Nanobody edits against a bacterial DUF1499 domain-containing protein

The target was a bacterial DUF1499 domain-containing protein: MVSSGSGAGVEGLGATENKLAPCPNSPNCVSTQSEAKRHAMEPLPYLQTREASKERILSILKGMRRMEIVTLTESTIHVKFRTALWKFVDDVEFLFDDRTRAVHFRSASRVGYYDFGLNRRRMKEISEKYLEAVEN

The starting nanobody, numbered sequentially along its chain: EVQLVESGGGLVQTGDSLRLSCAASGSTFEINVMAWFRQAPGKQRELVARVMLDGSTYYADFAKVRFTISRDTAKQTVYLQMSSLRPEDTAVYYCAVRDEEGGYWGQGTQVTVSS

A model of the two together, with the target as the first chain:
């Protein structure tokens, strides 16, 4: 099913020009759009439609602890996670790219330098759960 | 490998001030975050305040008005200035730090505030 694109409205929202922020030079960031291997992760394929893909991502996120939605648009999801003890905040952003039918993401800590693999581990968990829907 | 030595705790009266200090030693890496936590009897350990290497701070709501965190990077020391102390501030106060290898805790210093 092809979803209607009416109302999306953001000029320049193409795969090559529609980007998540680059990762800083610190290890507490991962991104599907980073060229640096220490930050890089693989984007996820769409399900049937952008909306199906987005709903699957949201369903996974809502089952996770200490998650809060910051912004939700037709082609993006921005959530934050707060750690229990130190109260650090990590931002997780998704970009749904219709041109390539890929879900891009970036997960980064707002402060600090080392995250002890937390950002990569979080996105690996989300990716694995998401891919269960693709494989079935 | 990182060792933390707290000092400055004790028994004081309601309304008094105390200054806690914590010196970090043995770190071969830059200490990114220094913090104070506290744990009252029967309660979970909770963040009081943290200060980043760039000087930015975070305070728990109960601490925002009455407590001030600061660090001396040259001495690798973090301070907590506590003012207008109340009996509910009675707790063991723990110094904590993080560097690129991990997080480290001090042994704790007792603060007791009598009415």
């Amino acid at each position: 099913m092809v979803s209607s694109g009416s109302g999306a409205g953001v000029e320049g929202l193409g795969a090559t020009e529609n980007k998540l922020a680059p990762c800083p030079n610190s290890p507490n960031c991962v991104s599907t759009q980073s060229e640096a291997k220490r930050h890089a992760m693989e984007p996820l394929p769409y399900l049937q439609t952008r909306e199906a893909s987005k709903e699957r991502i949201l369903s996974i996120l809502k089952g996770m602890r200490r998650m809060e939605i910051v912004t939700l648009t037709e082609s993006t999801i921005h959530v934050k996670f707060r750690t229990a003890l130190w109260k650090f905040v990590d931002d997780v952003e998704f970009l749904f790219d219709d041109r390539t039918r890929a879900v891009h993401f970036r997960s980064a800590s707002r402060v600090g330098y080392y995250d002890f693999g937390l950002n990569r581990r979080r996105m690996k968990e989300i990716s694995e759960k998401y891919l269960e829907a693709v494989e079935n | 490998e990182v060792q933390l030595v707290e000092s400055g705790g004790g028994l004081v009266q309601t309304g008094d001030s105390l200054r806690l200090s914590c010196a970090a030693s043995g770190s071969t890496f830059e200490i990114n975050v220094m913090a104070w936590f506290r744990q009252a009897p029967g309660k979970q350990r909770e963040l009081v305040a943290r200060v980043m290497l760039d000087g930015s701070t975070y305070y728990a709501d109960f601490a925002k008005v009455r407590f001030t965190i600061s660090r001396d990077t040259a001495k690798q020391t973090v301070y907590l200035q506590m003012s207008s102390l109340r009996p509910e501030d009675t707790a063991v106060y723990y110094c904590a730090v993080r560097d690129e290898e991990g997080g480290y805790w001090g042994q704790g210093t007792q603060v007791t505030v009598s009415s």

All structures and changes in binding described here were predicted, not measured.

Relative to the starting design, R50K probably bound worse. The edit replaced the binder's Arg50, in CDR2, with lysine, keeping the positive charge but removing the guanidinium group. Neither version could be placed reliably on the target, so contacts could not explain the decline.

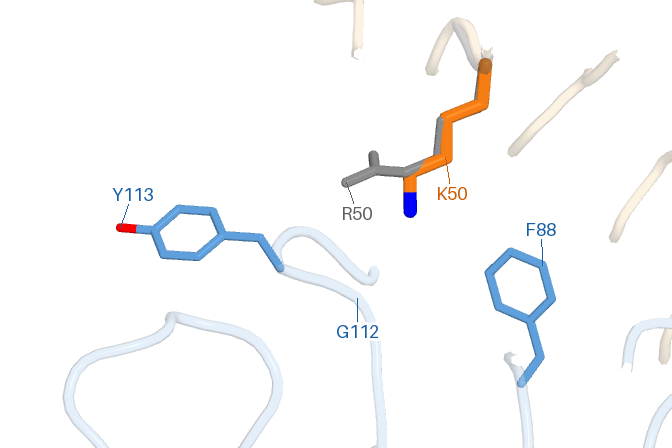
R50K near the target's Phe88, Gly112 and Tyr113, with the earlier binder overlaid on the new pose, the old side chain gray, the new one orange and target residues blue. Dashes in these pictures mark polar contacts in a single prediction; the text counts only contacts that most of the models share.

The same exchange in CDR3, R98K, was predicted to make binding weaker. The binder's position was uncertain with either arginine or lysine at 98, leaving no dependable contacts to compare.

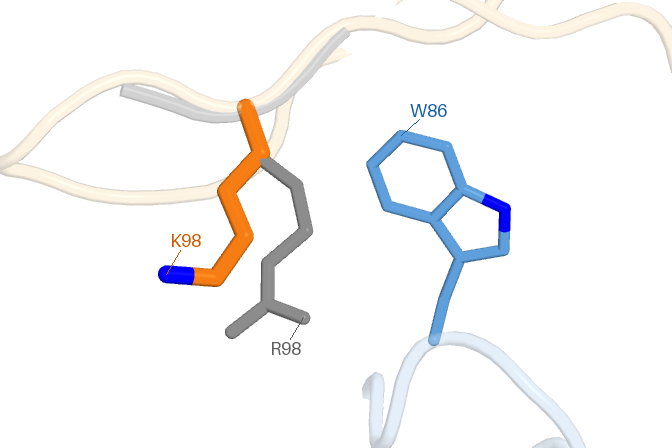
R98K near the target's Trp86, with the earlier binder overlaid on the new pose.

If tested, G102M would be expected to come out behind the starting design. It put a long hydrophobic side chain on a flexible CDR3 glycine. The binding mode remained unresolved, and the cause of the loss was unclear.

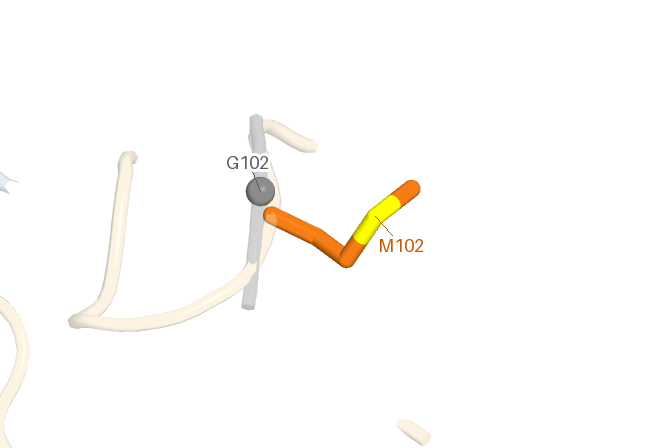
G102M, with the earlier binder overlaid on the new pose and no target residue near enough to draw.

For E100K, predicted affinity was far higher than for the starting design. Reversing this CDR3 charge gave the binder a well-defined position where it had lacked one, with Lys100 resting against the target's Tyr114. Lysine can lay its carbon chain along an aromatic ring and offer it a positive charge, which may have suited this spot better than an acid did. This mutant became the working design.

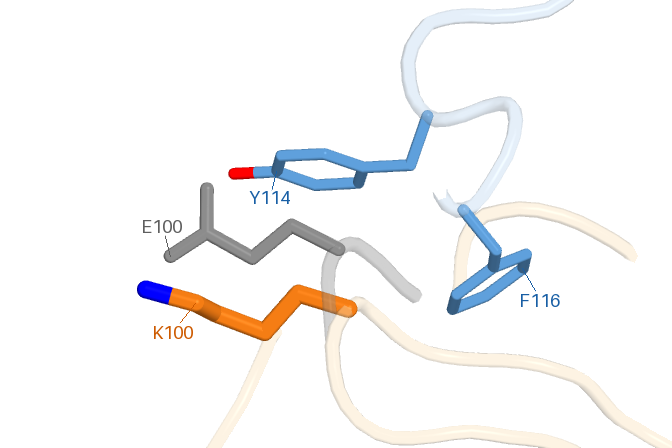
E100K with the target's Tyr114 and Phe116.

Against the working design, R50Y probably bound far worse. The binder's Arg50 had been hydrogen bonding to the backbone of the target's Trp86 and Lys87 while lying against Phe88. With tyrosine, the complex could no longer be modelled with confidence. Since lysine had also fared poorly here, the site appeared to need arginine's combination of reach and multiple hydrogen-bond donors.

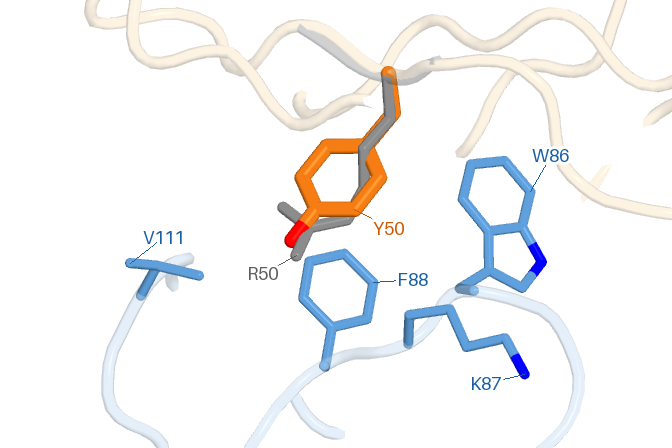
R50Y overlaid on the earlier design's pose, with the target's Trp86, Lys87, Phe88 and Val111.

According to the prediction, R98H would weaken binding. The binder's Arg98 had touched the target's Trp86 and Phe116, whereas the shorter histidine touched Trp86 and Phe88. The binder's framework residue Leu47 also lost contact with Trp86, and its Arg50 came close to the target's Arg82. The lost packing and the meeting of two positive charges may both have contributed.

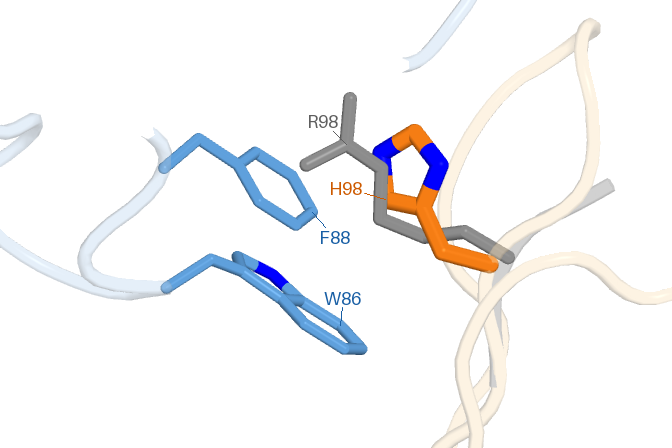
R98H with the target's Trp86 and Phe88, the earlier binder overlaid on the new pose.

In a test, K100L would be expected to fall far behind the working design. The binder's Lys100 had sat against the target's Tyr114, but with leucine there was no longer a trustworthy placement. A hydrophobic side chain alone was apparently not enough, suggesting that lysine's charge or length mattered.

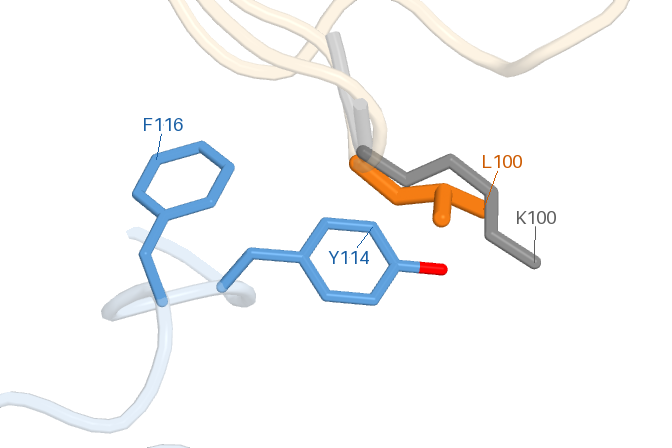
K100L with the target's Tyr114 and Phe116.

The G103D mutant had higher predicted affinity than the working design. The binder's Gly103, in CDR3, had made no consistent contact, while aspartate both leaned against the target's Trp86 and hydrogen bonded to it. A carboxylate is a natural acceptor for tryptophan's indole NH, which may account for the gain. In CDR1, the binder's Asn32 also picked up a hydrogen bond to the backbone of the target's Tyr113. G103D joined E100K in the working design.

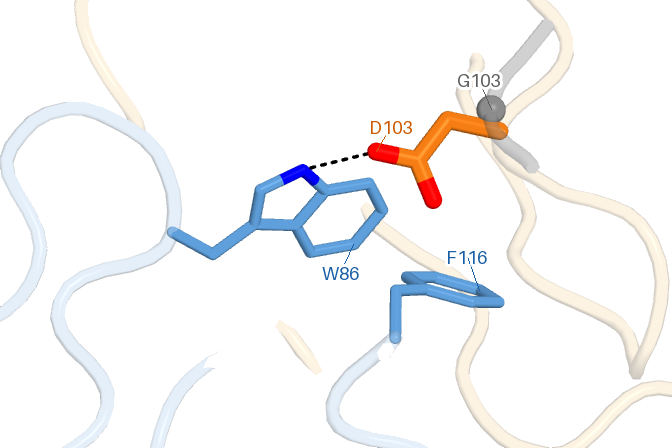
G103D with the target's Trp86 and Phe116.

Compared with the working design, D99N probably bound about the same. Aspartate and asparagine at this CDR3 position both only grazed the target's Tyr114 and Phe116, so the negative charge seemed to matter little. Asp99 was retained.

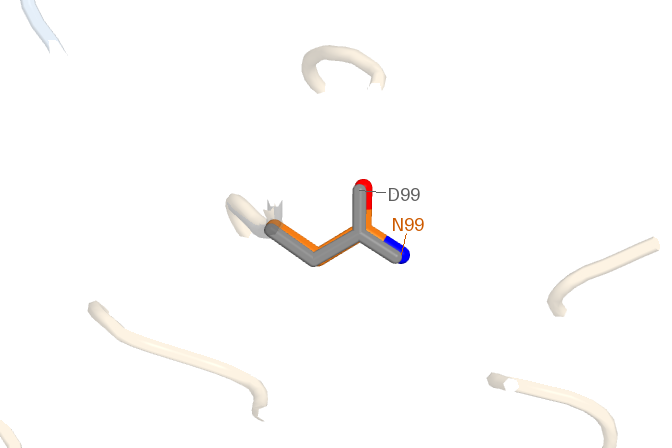
D99N, with no target residue near enough to draw.

On this prediction, N32D would make binding stronger. The binder's Asn32 had hydrogen bonded to the backbone of the target's Tyr113 and touched Tyr114. Aspartate bonded to the backbone of both tyrosines and fitted against Gly112, Tyr113 and Tyr114. Both of its side-chain oxygens can accept hydrogen bonds, which plausibly suited the backbone NH groups of this loop. N32D was carried forward alongside E100K and G103D.

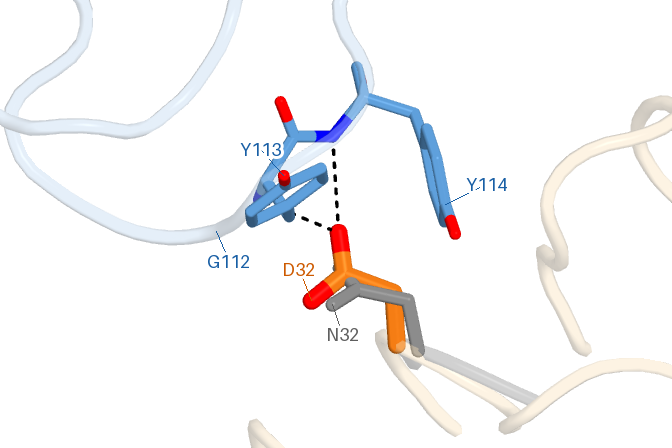
N32D with the target's Gly112, Tyr113 and Tyr114.

If tested, V33A would be expected to come out about level with the working design. The binder's Val33, in CDR1, had contacted the target's Trp86 and Phe88, and the smaller alanine reached only Trp86. The missing contact seemed dispensable, perhaps because the binder's Arg50 and Met52 also lay near Phe88. Valine stayed.

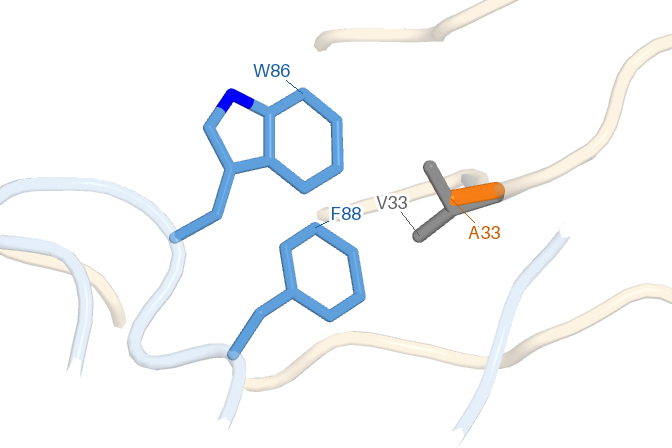
V33A with the target's Trp86 and Phe88, the earlier binder overlaid on the new pose.

With D103P, predicted affinity was lower than for the working design. Proline gave up the hydrogen bond from the binder's Asp103 to the target's Trp86 and only brushed that residue. The binder's Arg98 gained contact with the target's Phe88, but its Asp32 lost packing against Gly112 and Tyr113. The cost therefore seemed to extend from CDR3 to CDR1.

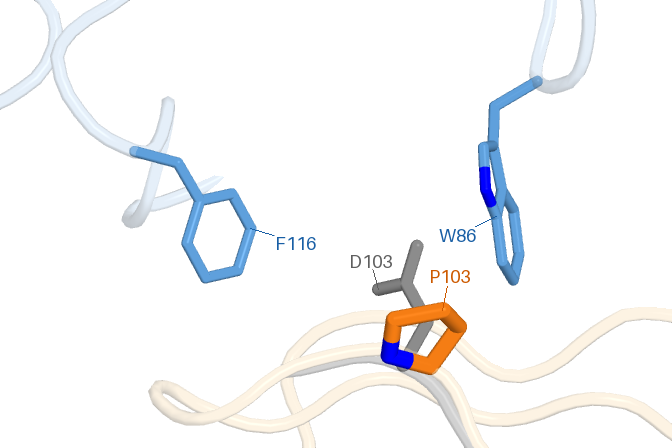
D103P with the target's Trp86 and Phe116.

Relative to the working design, R98P probably bound far worse. By this stage the binder's Arg98 was hydrogen bonding to the backbone of the target's Tyr114 and lying against Phe116. Proline did neither and touched Trp86 instead, while the binder's Lys100 shifted from Tyr114 to Phe116. With lysine and histidine also predicted to be poorer here, arginine's long reach and guanidinium group seemed important, and proline may additionally have distorted CDR3.

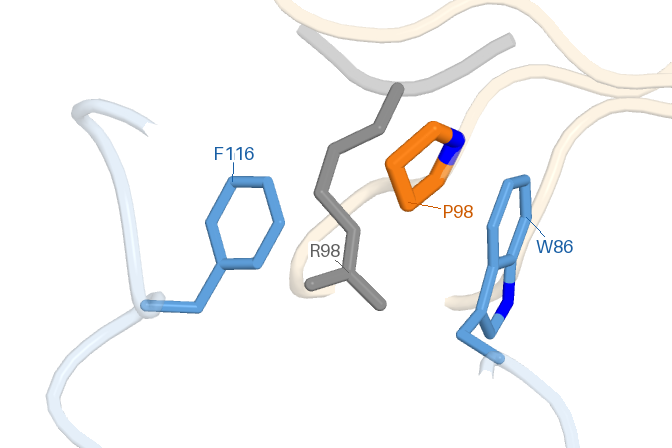
R98P with the target's Trp86 and Phe116, the earlier binder overlaid on the new pose.

V97F was predicted to make essentially no difference to binding. Valine and phenylalanine at this CDR3 position each made only glancing contact with the target's Trp86. The extra bulk found nothing new to engage, and the edit was not kept.

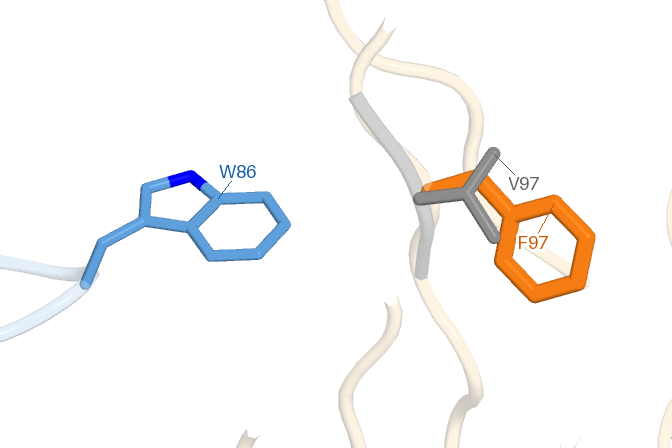
V97F with the target's Trp86.

Put to a test, K100I would be expected to trail the working design. Isoleucine still sat against the target's Tyr114, as the binder's Lys100 had, so the contacts alone did not explain the drop. Taken with glutamate and leucine, the result pointed to a preference for a long, positively charged side chain. The loss was smaller than with leucine, but the two were tried in different working designs.

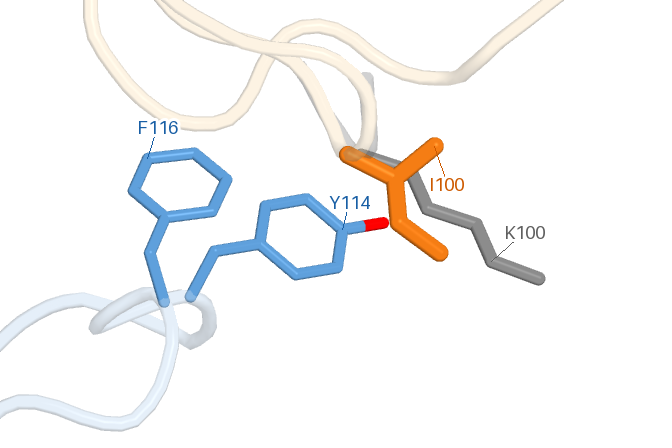
K100I with the target's Tyr114 and Phe116.

The predicted affinity of D103M was below that of the working design. Methionine contacted the target's Leu85 as well as Trp86 but lacked the hydrogen bond made by the binder's Asp103. As with proline, the binder's Arg98 gained contact with the target's Phe88, and its Asp32 lost packing against Gly112 and Tyr113. Glycine, proline and methionine all lack aspartate's side-chain acceptor, suggesting that the hydrogen bond was worth more than added hydrophobic contact.

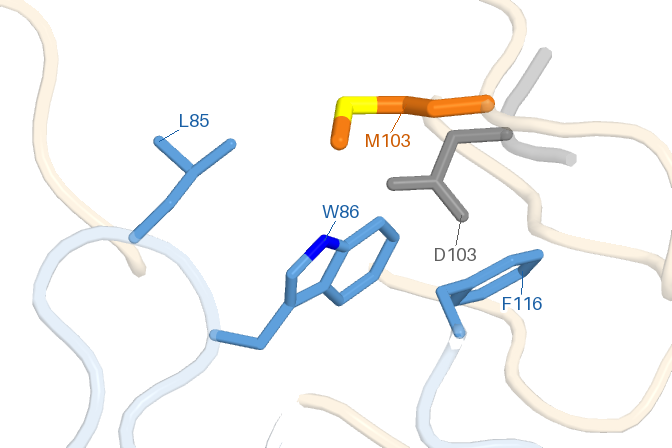
D103M with the target's Leu85, Trp86 and Phe116.

Set beside the working design, S56L probably bound about equally well. The binder's Ser56, in CDR2, had only skimmed the target's Val111, and leucine settled against it. This added contact brought no clear predicted benefit, perhaps because it lay at the edge of the interface. Ser56 remained.

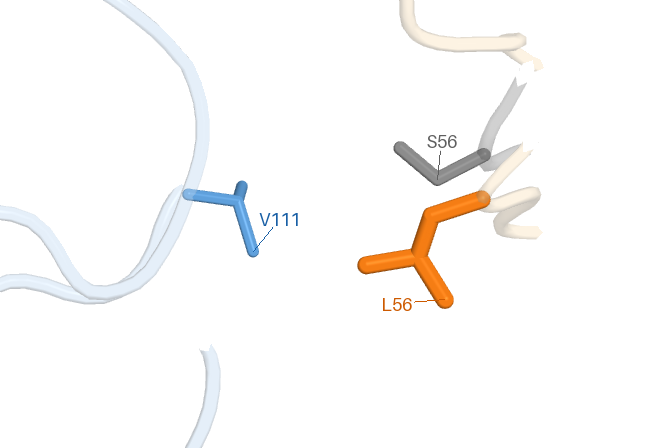
S56L with the target's Val111.

The best design overall was N32D+E100K+G103D, which had a confidently modelled interface and was predicted to bind far better than the starting nanobody: EVQLVESGGGLVQTGDSLRLSCAASGSTFEIDVMAWFRQAPGKQRELVARVMLDGSTYYADFAKVRFTISRDTAKQTVYLQMSSLRPEDTAVYYCAVRDKEGDYWGQGTQVTVSS

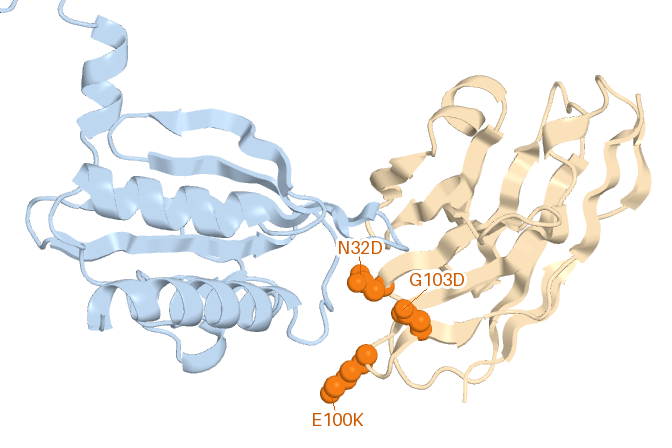
The final complex, with the target pale blue, the binder pale orange and the side chains changed by N32D, E100K and G103D as orange spheres.

On this target, the predictions favored covering two neighboring stretches rich in aromatic residues. In the first, Leu85 to Phe88, the target's Trp86 was surrounded by the binder's Val33, Ala35, Phe37, Leu47, Ala96 and Asp103. The binder's Phe37 and Trp105 met Leu85, its Leu47 and Tyr58 met Lys87, and its Met52 bridged Phe88 and Val111. Within this largely hydrophobic surface, the preferred polar residues were a short acid at binder position 103, hydrogen bonding to Trp86, and arginine at 50, bonding to the backbone of Trp86 and Lys87.

For the second stretch, the target's Val111 to Phe116, the predictions favored aspartate at binder position 32 for the backbone of Tyr113 and Tyr114, arginine at 98 for the Tyr114 backbone and Phe116, and lysine at 100 against Tyr114. They argued against replacing either arginine, even with lysine, against an acid or a branched hydrophobic residue at 100, and against trading the hydrogen bond at 103 for nonpolar contact. Methionine at 102 was also disfavored, though it was tried only in the poorly placed starting design. Binder positions 33, 56, 97 and 99 each tolerated the one edit tried there, with no clear predicted gain.